Seminar: a nanobody on the D-aminoacyl-tRNA deacylase of Persephonella marina

The target was D-aminoacyl-tRNA deacylase from the bacterium Persephonella marina, and the binder was a nanobody of 126 residues. The structures were computed, and so were the effects on binding: plausible as they may be, they are predictions, and nothing here was measured. Both chains are numbered sequentially.

Target sequence: MIAVIQRVNRSYVEVDGKVVGEIGKGLNILLGVVKGDTEEDIDKLIKKIPFLRIFEDENGKMNLSVIDIKGEALVISQFTLAGSVKKGRRPSFDNAEEPERAKELYQRFVERLSEYIPVKTGVFAAHMKVFIENDGPVTFIIDSKAL

Starting nanobody: QVQLVESGGGLVQAGGSLRLSCAASGRTRNLQLMGWFRQAPGKEREIVGAIRLSDDSTYYADSVRGRVTISRDYAQNTVYLQMNSLKPEDTAVYYCAADYANNNIRYLYEGQFFYWGQGTQVTVSS

Computed backbone of the complex, before any changes:
């Protein structure tokens, strides 16, 4: 399971010209579900993401988590994170999980993250416009298989 | 992890009233949204309304606005749909739905709800 995590002052998602989810200060999370992902992969990400010390304290040092700042998360499904361009310039998505299983694990991740911070989402598999005000910038890529 | 059970459906005459209940059980502590959807024969499932469990703010679809009220019982983890001035076009299977995400209550999609009940039939006779 692959997460792209961005520190934001604001992030939101539009579907059909309507803002369906919006956060202030917190994390924008793009989540890709890979074939063979399980609850264990969710557990590995949940042990890291809410506790990442990437927010600045009063001295300007990255010592605070999203929990410490009472921030929020916007979680967006992003199957293209399982994509590969190893064979030419056309992406391959053969390693992306099947949509129904991916939706289940994505929503399970949202459930687990919501135990720590407020969570908002887009619409799974919809055409989405995601607006991300990356503050820093600060971006991390976490692969549950590499943990 | 969350189970939803609807009740209170039945047959009612046009102009009548009906109160649906949705009992939630399991890991309910962190639920943020509960909603009511309906599906008439041969139609797509549509939202009726929703409630935000943190502050009891409500949303109602235009097709039912002014005729329905969503309320909750904190002690029993139960959400109610009070329907008044019922019309034959209100005939449908009514579904309760719930989710952990705290999305914009004014623009809710079926695809934003993970947990669903089995549904309860409401039939409005003319």
């Amino acid at each position: 399971m692959i997460a792209v995590i961005q520190r934001v002052n604001r992030s939101y998602v539009e579907v059909d010209g309507k803002v369906v989810g919006e956060i202030g200060k917190g994390l924008n999370i793009l989540l890709g579900v890979v074939k063979g992902d399980t609850e264990e992969d969710i557990d590995k990400l949940i042990k890291k993401i809410p506790f990442l010390r990437i927010f600045e304290d009063e001295n300007g040092k990255m010592n605070l988590s999203v929990i410490d700042i009472k921030g929020e998360a916007l979680v967006i499904s992003q199957f293209t994170l399982a994509g590969s361009v190893k064979k030419g310039r056309r992406p391959s998505f053969d390693n992306a999980e099947e949509p129904e299983r991916a939706k289940e694990l994505y929503q399970r991740f949202v459930e687990r993250l919501s135990e720590y911070i407020p969570v908002k989402t887009g619409v799974f598999a919809a055409h989405m416009k995601v607006f991300i005000e990356n503050d820093g910038p600060v971006t991390f890529i976490i692969d549950s298989k590499a943990l | 992890q969350v189970q939803l059970v609807e009740s209170g459906g039945g047959l009612v005459q046009a102009g009548g009233s009906l109160r649906l209940s949705c009992a939630a059980s399991g890991r309910t502590r962190n639920l943020q949204l509960m909603g009511w959807f309906r599906q008439a024969p041969g139609k797509e499932r549509e939202i009726v309304g929703a409630i935000r469990l943190s502050d009891d703010s409500t949303y109602y679809a235009d097709s039912v606005r002014g005729r329905v009220t969503i309320s909750r019982d904190y002690a029993q983890n139960t959400v109610y749909l009070q329907m008044n001035s019922l019309k034959p076009e209100d005939t449908a299977v009514y579904y309760c739905a719930a989710d952990y995400a705290n999305n914009n209550i004014r623009y809710l999609y079926e695809g934003q709800f993970f947990y669903w009940g089995q549904g309860t039939q409401v039939t409005v006779s003319s």

The starting design was modelled with its long third loop, CDR3, doing most of the work. Near the middle of that loop, binder Asn102, Asn103 and Asn104 ran along target strand residues Val19, Val20, Val119 and Thr121. Binder Tyr109 reached target Val15, Val20, Val123 and Asp16, while Tyr107 lay against target Lys18. On the other side, binder Tyr100, Phe114 and Tyr115 met a target helix around Gln107 and Glu111, and Arg27 of CDR1 formed salt bridges with Glu111 and Glu115. This design was the first template.

1. The first mutant carried three swaps, M34V, N102D and Y109K. Met34, in CDR1, had no steady contact with the target. Asn102 paired backbone to backbone with target Val119, and Tyr109 covered three valines and hydrogen-bonded to Asp16. The mutant was predicted to bind about as well as the template, which stayed in place. Asp102 kept the backbone pairing and also touched target Lys120. Lys109 formed a salt bridge with Asp16 but kept only Val123 of the three valines. Gaining charge pairing while losing aromatic surface may have roughly cancelled out.

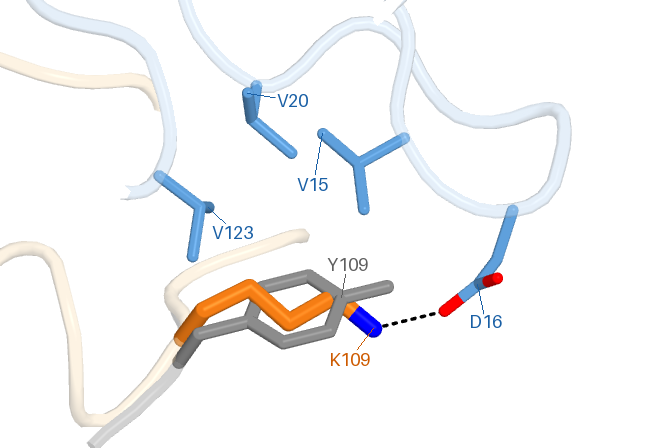
Close-up of the Y109K swap, with the old side chain in gray, the new one in orange and target residues Val15, Asp16, Val20 and Val123 in blue. Only one of the repeated predictions is pictured each time, with dashes for its possible hydrogen bonds; the text goes by what most predictions agree on, which may be fewer bonds.

2. The next mutant had N102D alone. In the template, Asn102 held target Val119 through its backbone. This swap was predicted to strengthen binding, and the mutant became the template. The backbone pairing survived, Asp102 now lay against target Lys120, and binder Phe114 also reached Arg108. A likely reason is charge: aspartate is negative and the neighbouring lysine positive, whereas asparagine is neutral.

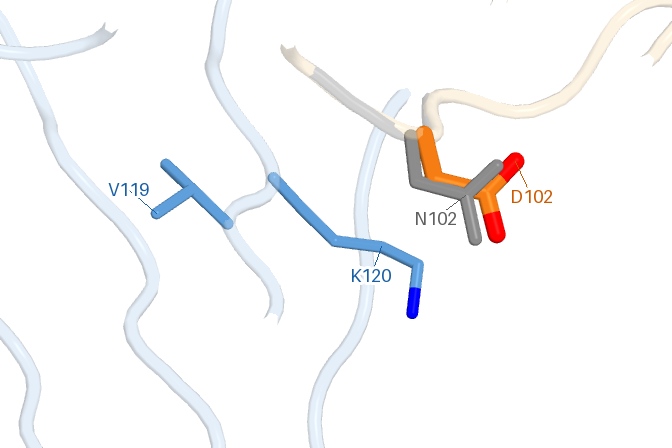
Close-up of the N102D swap, with target residues Val119 and Lys120.

3. Two swaps came next, R27K and F114L. Arg27 made salt bridges with target Glu111 and Glu115, and Phe114 rested on Gln107 and Arg108 of the same helix. Predicted binding was essentially unchanged, so the template stayed. Lys27 kept both salt bridges, as its matching positive charge would suggest, while Leu114 kept Gln107 but lost Arg108.

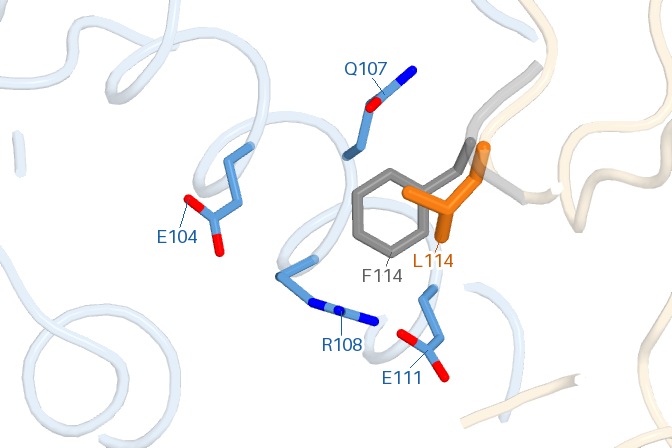
Close-up of the F114L swap, with target residues Glu104, Gln107, Arg108 and Glu111.

4. This mutant tested Y109R by itself, replacing the tyrosine that covered target Val15, Val20 and Val123 and hydrogen-bonded to Asp16. The swap was predicted to weaken binding, and the template was kept. Arg109 gained a salt bridge with Asp16 and a hydrogen bond to the backbone of Val15, but of the valines it still covered only Val123. Binder Asn104 also lost its contacts with Val19 and Val20. The charge pairing may not have repaid the lost aromatic packing.

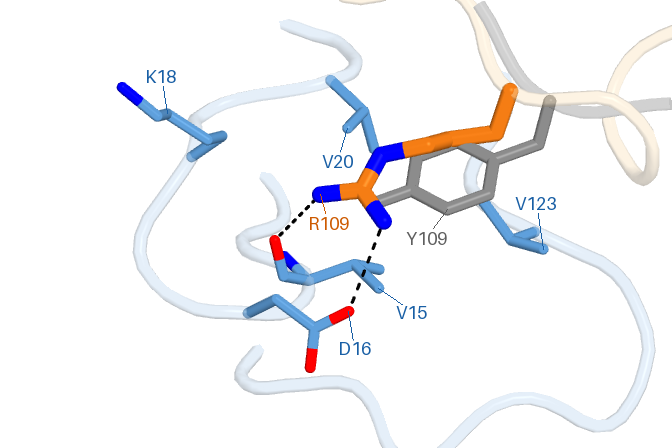
Close-up of the Y109R swap, with target residues Val15, Asp16, Lys18, Val20 and Val123.

5. Y109R then appeared alongside Y100F and F114K. Tyr100 both touched and hydrogen-bonded to target Glu111, Tyr109 held the valines and Asp16, and Phe114 lay on Gln107 and Arg108. Together the three swaps were predicted to strengthen binding, and this mutant became the template. Phe100 still rested on Glu111 without the hydrogen bond, Arg109 paired with Asp16, and Lys114 kept Gln107. Binder Gln112 gained a hydrogen bond to the backbone of Gly122, while Arg27 lost its salt bridge with Glu111. The contacts do not show which swap helped, and Y109R alone had pointed the other way.

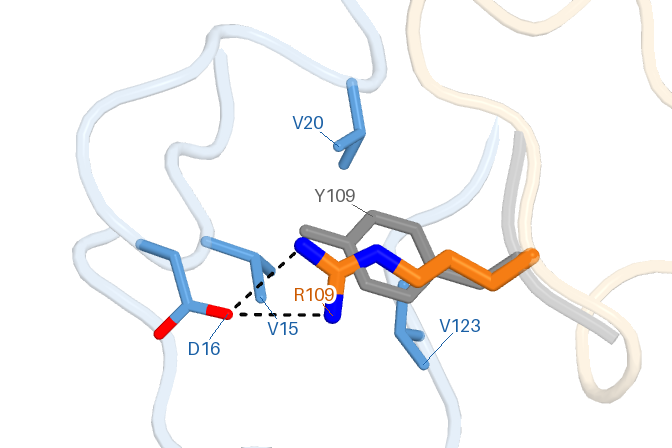
Close-up of the Y109R swap, with target residues Val15, Asp16, Val20 and Val123.

6. The swaps here were F100Y, N104Y and Q112S. Phe100 lay against target Glu111, Asn104 hydrogen-bonded with Val19 and Val20, and Gln112 reached Gly122 and Val123. The mutant was predicted to bind far more weakly, and the template stayed. The model did not settle on a reliable arrangement, so there were no new contacts to compare. Tyrosine is much bulkier than asparagine and may have fitted poorly at 104, though the swaps were not separated.

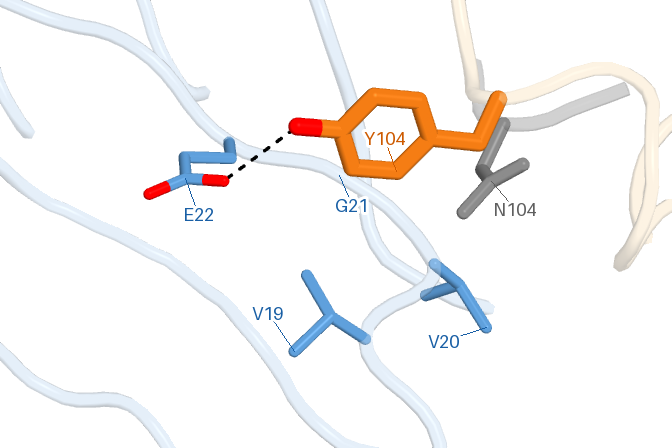
Close-up of the N104Y swap, with target residues Val19, Val20, Gly21 and Glu22.

7. D102N, R109L and K114F were made together. Asp102 paired with Val119 and touched Lys120, Arg109 held Asp16 and Val123, and Lys114 lay on Gln107. A large loss of binding was predicted, leaving the template unchanged. Asn102 kept only loose contacts, Leu109 touched Val15 but not Asp16, and Asn104 lost its hydrogen bonds with Val19 and Val20. Phe114, by contrast, reached both Gln107 and Val110. Two charges facing oppositely charged target residues had gone, which may explain much of the drop.

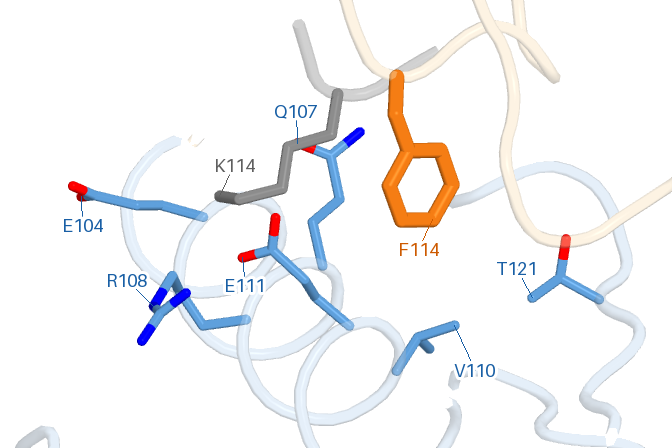
Close-up of the K114F swap, with target residues Glu104, Gln107, Arg108, Val110, Glu111 and Thr121.

8. This mutant combined D102Y, K114H and Y115R. Asp102 sat by target Val119 and Lys120, Lys114 by Gln107, and Tyr115 hydrogen-bonded to Glu111. It was predicted to weaken binding greatly, and the template held. Again the modelled complex was too uncertain to yield contacts. Tyr102 would be bulkier than aspartate and lack its negative charge beside Lys120, but the other two swaps could also have contributed.

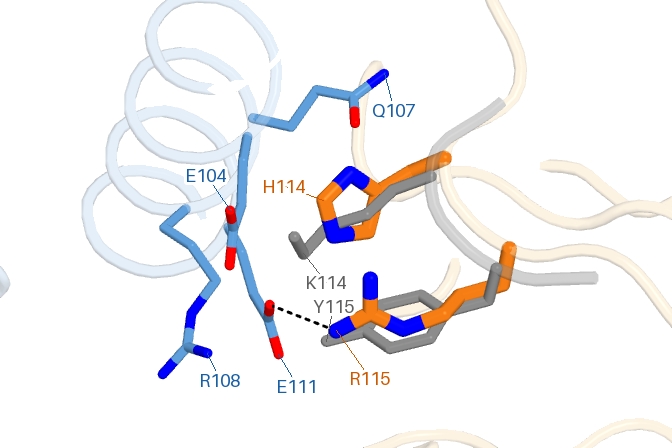
Close-up of the K114H and Y115R swaps, with target residues Glu104, Gln107, Arg108 and Glu111.

9. Next came D102E, R109G and G111D. Asp102 and Arg109 made their usual contacts with Val119, Lys120, Asp16 and Val123, while Gly111 came only loosely near target Lys103 and Gln107. Predicted binding fell sharply, so the template was retained. Glu102 kept the backbone pairing but no longer rested on Lys120, and Gly109 made no steady contact. Asp111 did gain a salt bridge with Lys103. Glycine has no side chain to pair with Asp16, a plausible part of the loss.

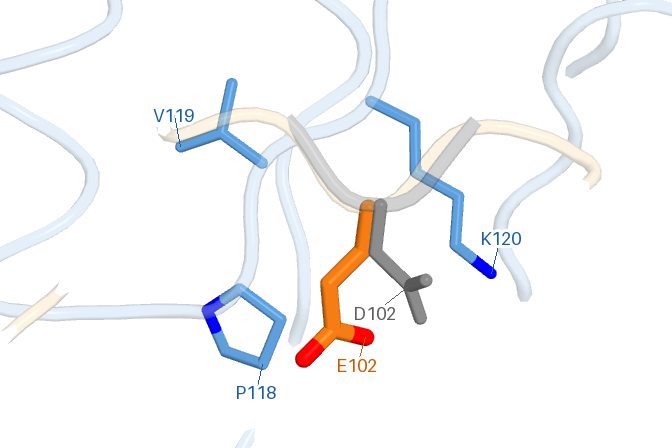
Close-up of the D102E swap, with target residues Pro118, Val119 and Lys120.

10. D102F was tried alone, at the residue that paired with Val119 and lay against Lys120. The swap was predicted to weaken binding severely, and the template remained. No dependable arrangement emerged from the model. Phenylalanine is large and uncharged, so it probably gave up what the aspartate offered Lys120.

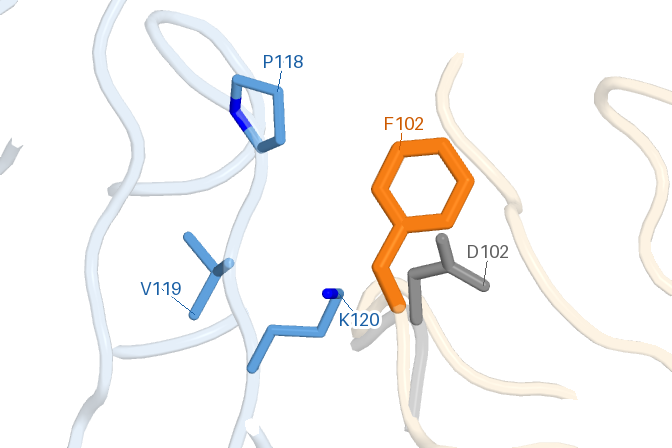
Close-up of the D102F swap, with target residues Pro118, Val119 and Lys120.

11. Two swaps followed, N104I and Y115H. Asn104 hydrogen-bonded to the backbone of Val19 and paired with that of Val20, and Tyr115 contacted Glu111. The mutant was predicted to be a far weaker binder, so the template did not change. The model gave no trustworthy contacts. Isoleucine's side chain cannot hydrogen-bond as asparagine's did, which may have mattered, although Y115H was present too.

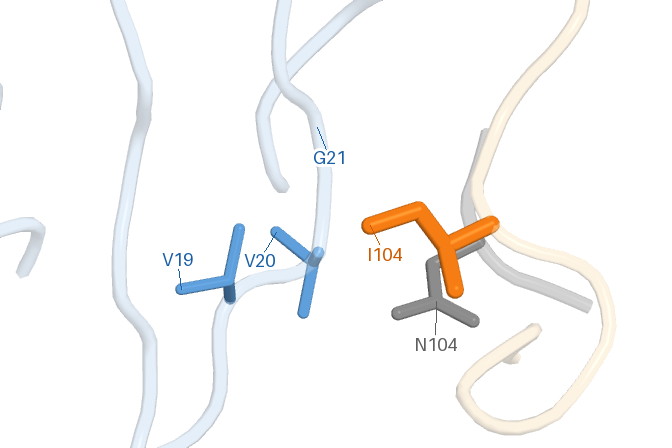
Close-up of the N104I swap, with target residues Val19, Val20 and Gly21.

12. Y107H changed the CDR3 tyrosine that lay over target Lys18. Predicted binding stayed about level, and so did the template. His107 still rested on Lys18, perhaps because it too is a flat aromatic ring. Elsewhere, Asp102 formed a salt bridge with Lys120, while Asn104 lost its contacts with Val20.

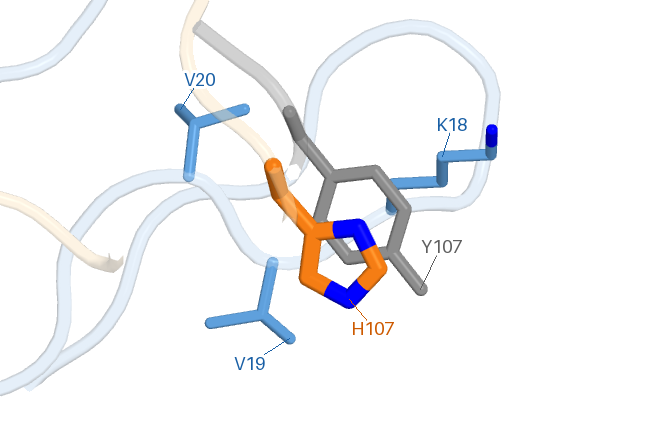
Close-up of the Y107H swap, with target residues Lys18, Val19 and Val20.

13. D102S and K114F were paired, at the residues that met Val119 and Lys120 and, on the helix side, Gln107. This mutant was predicted to weaken binding, and the template stayed. Ser102 kept its earlier contacts and added a side-chain hydrogen bond to the backbone of Val119. Phe114 touched Glu104 and Gln107. Serine's lack of charge beside Lys120 may have cost more than the added bond gave.

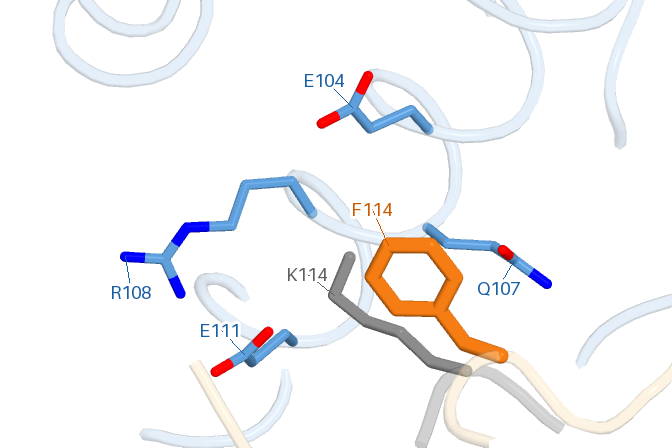
Close-up of the K114F swap, with target residues Glu104, Gln107, Arg108 and Glu111.

14. D102I was made on its own, again at the contact with Val119 and Lys120. The prediction was a severe weakening, and the template was kept. Ile102 nevertheless preserved both the backbone pairing and the contact with Lys120. The contact list therefore does not explain the fall; the missing negative charge is a reasonable suspect.

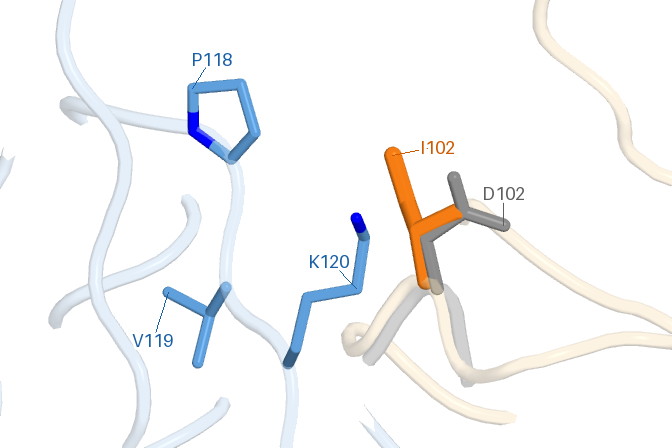
Close-up of the D102I swap, with target residues Pro118, Val119 and Lys120.

15. The last mutant joined D99T to K114F. Asp99, early in CDR3, had no steady target contact, and Lys114 lay on Gln107. Together the swaps were predicted to strengthen binding, and the mutant became the template. Thr99 still touched nothing steadily, while Phe114 covered Gln107 and Val110. Asn103 gained contacts with Val20 and Lys120, as Asn104 lost its own with Val19 and Val20. Phenylalanine's nonpolar ring suits Val110 better than a charged lysine would, but the share owed to D99T is unknown.

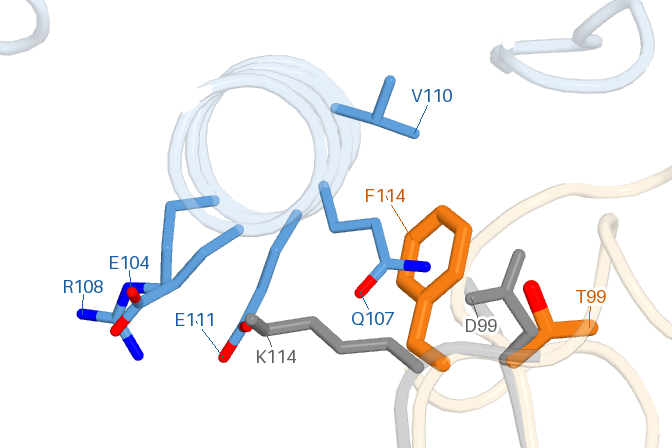
Close-up of the K114F and D99T swaps, with target residues Glu104, Gln107, Arg108, Val110 and Glu111.

That mutant was the best overall, and its predicted binding was far stronger than the starting design's. It differed from the start by D99T, Y100F, N102D and Y109R; position 114 had returned to phenylalanine.

Final nanobody: QVQLVESGGGLVQAGGSLRLSCAASGRTRNLQLMGWFRQAPGKEREIVGAIRLSDDSTYYADSVRGRVTISRDYAQNTVYLQMNSLKPEDTAVYYCAATFADNNIRYLREGQFFYWGQGTQVTVSS

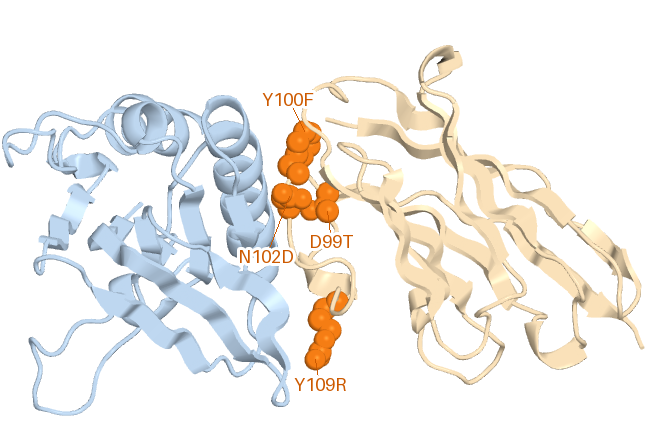
The whole final complex, with the target in pale blue, the binder in pale orange and the side chains that differ from the start as orange spheres.

What did this target want from a binder? The predictions favored a CDR3 laid along the Val119 to Thr121 strand, with aspartate at 102 beside target Lys120. That was the clearest lesson: N102D helped alone, whereas phenylalanine and isoleucine there were each severely costly alone. Serine, asparagine, tyrosine and glutamate also appeared in weaker mutants, though always with other swaps.

Position 109 needed a side chain that could reach Asp16 and the nearby valines. Arginine served in the final design, yet weakened binding when it replaced tyrosine alone, so its value seemed to depend on its neighbours. Leucine and glycine there came only in much weaker combinations.

Facing the helix, an aromatic residue at 114 looked suitable but not essential, since lysine was also carried for a time. A positive charge at 27 suited Glu115, and an aromatic ring at 107 suited Lys18. Tyr115, which contacted Glu111, was best left alone, as was Asn104, though the evidence for both came from combined swaps and Asn104's own contacts could be lost without harm. Above all, the predictions advised against bulky or uncharged replacements for Asp102.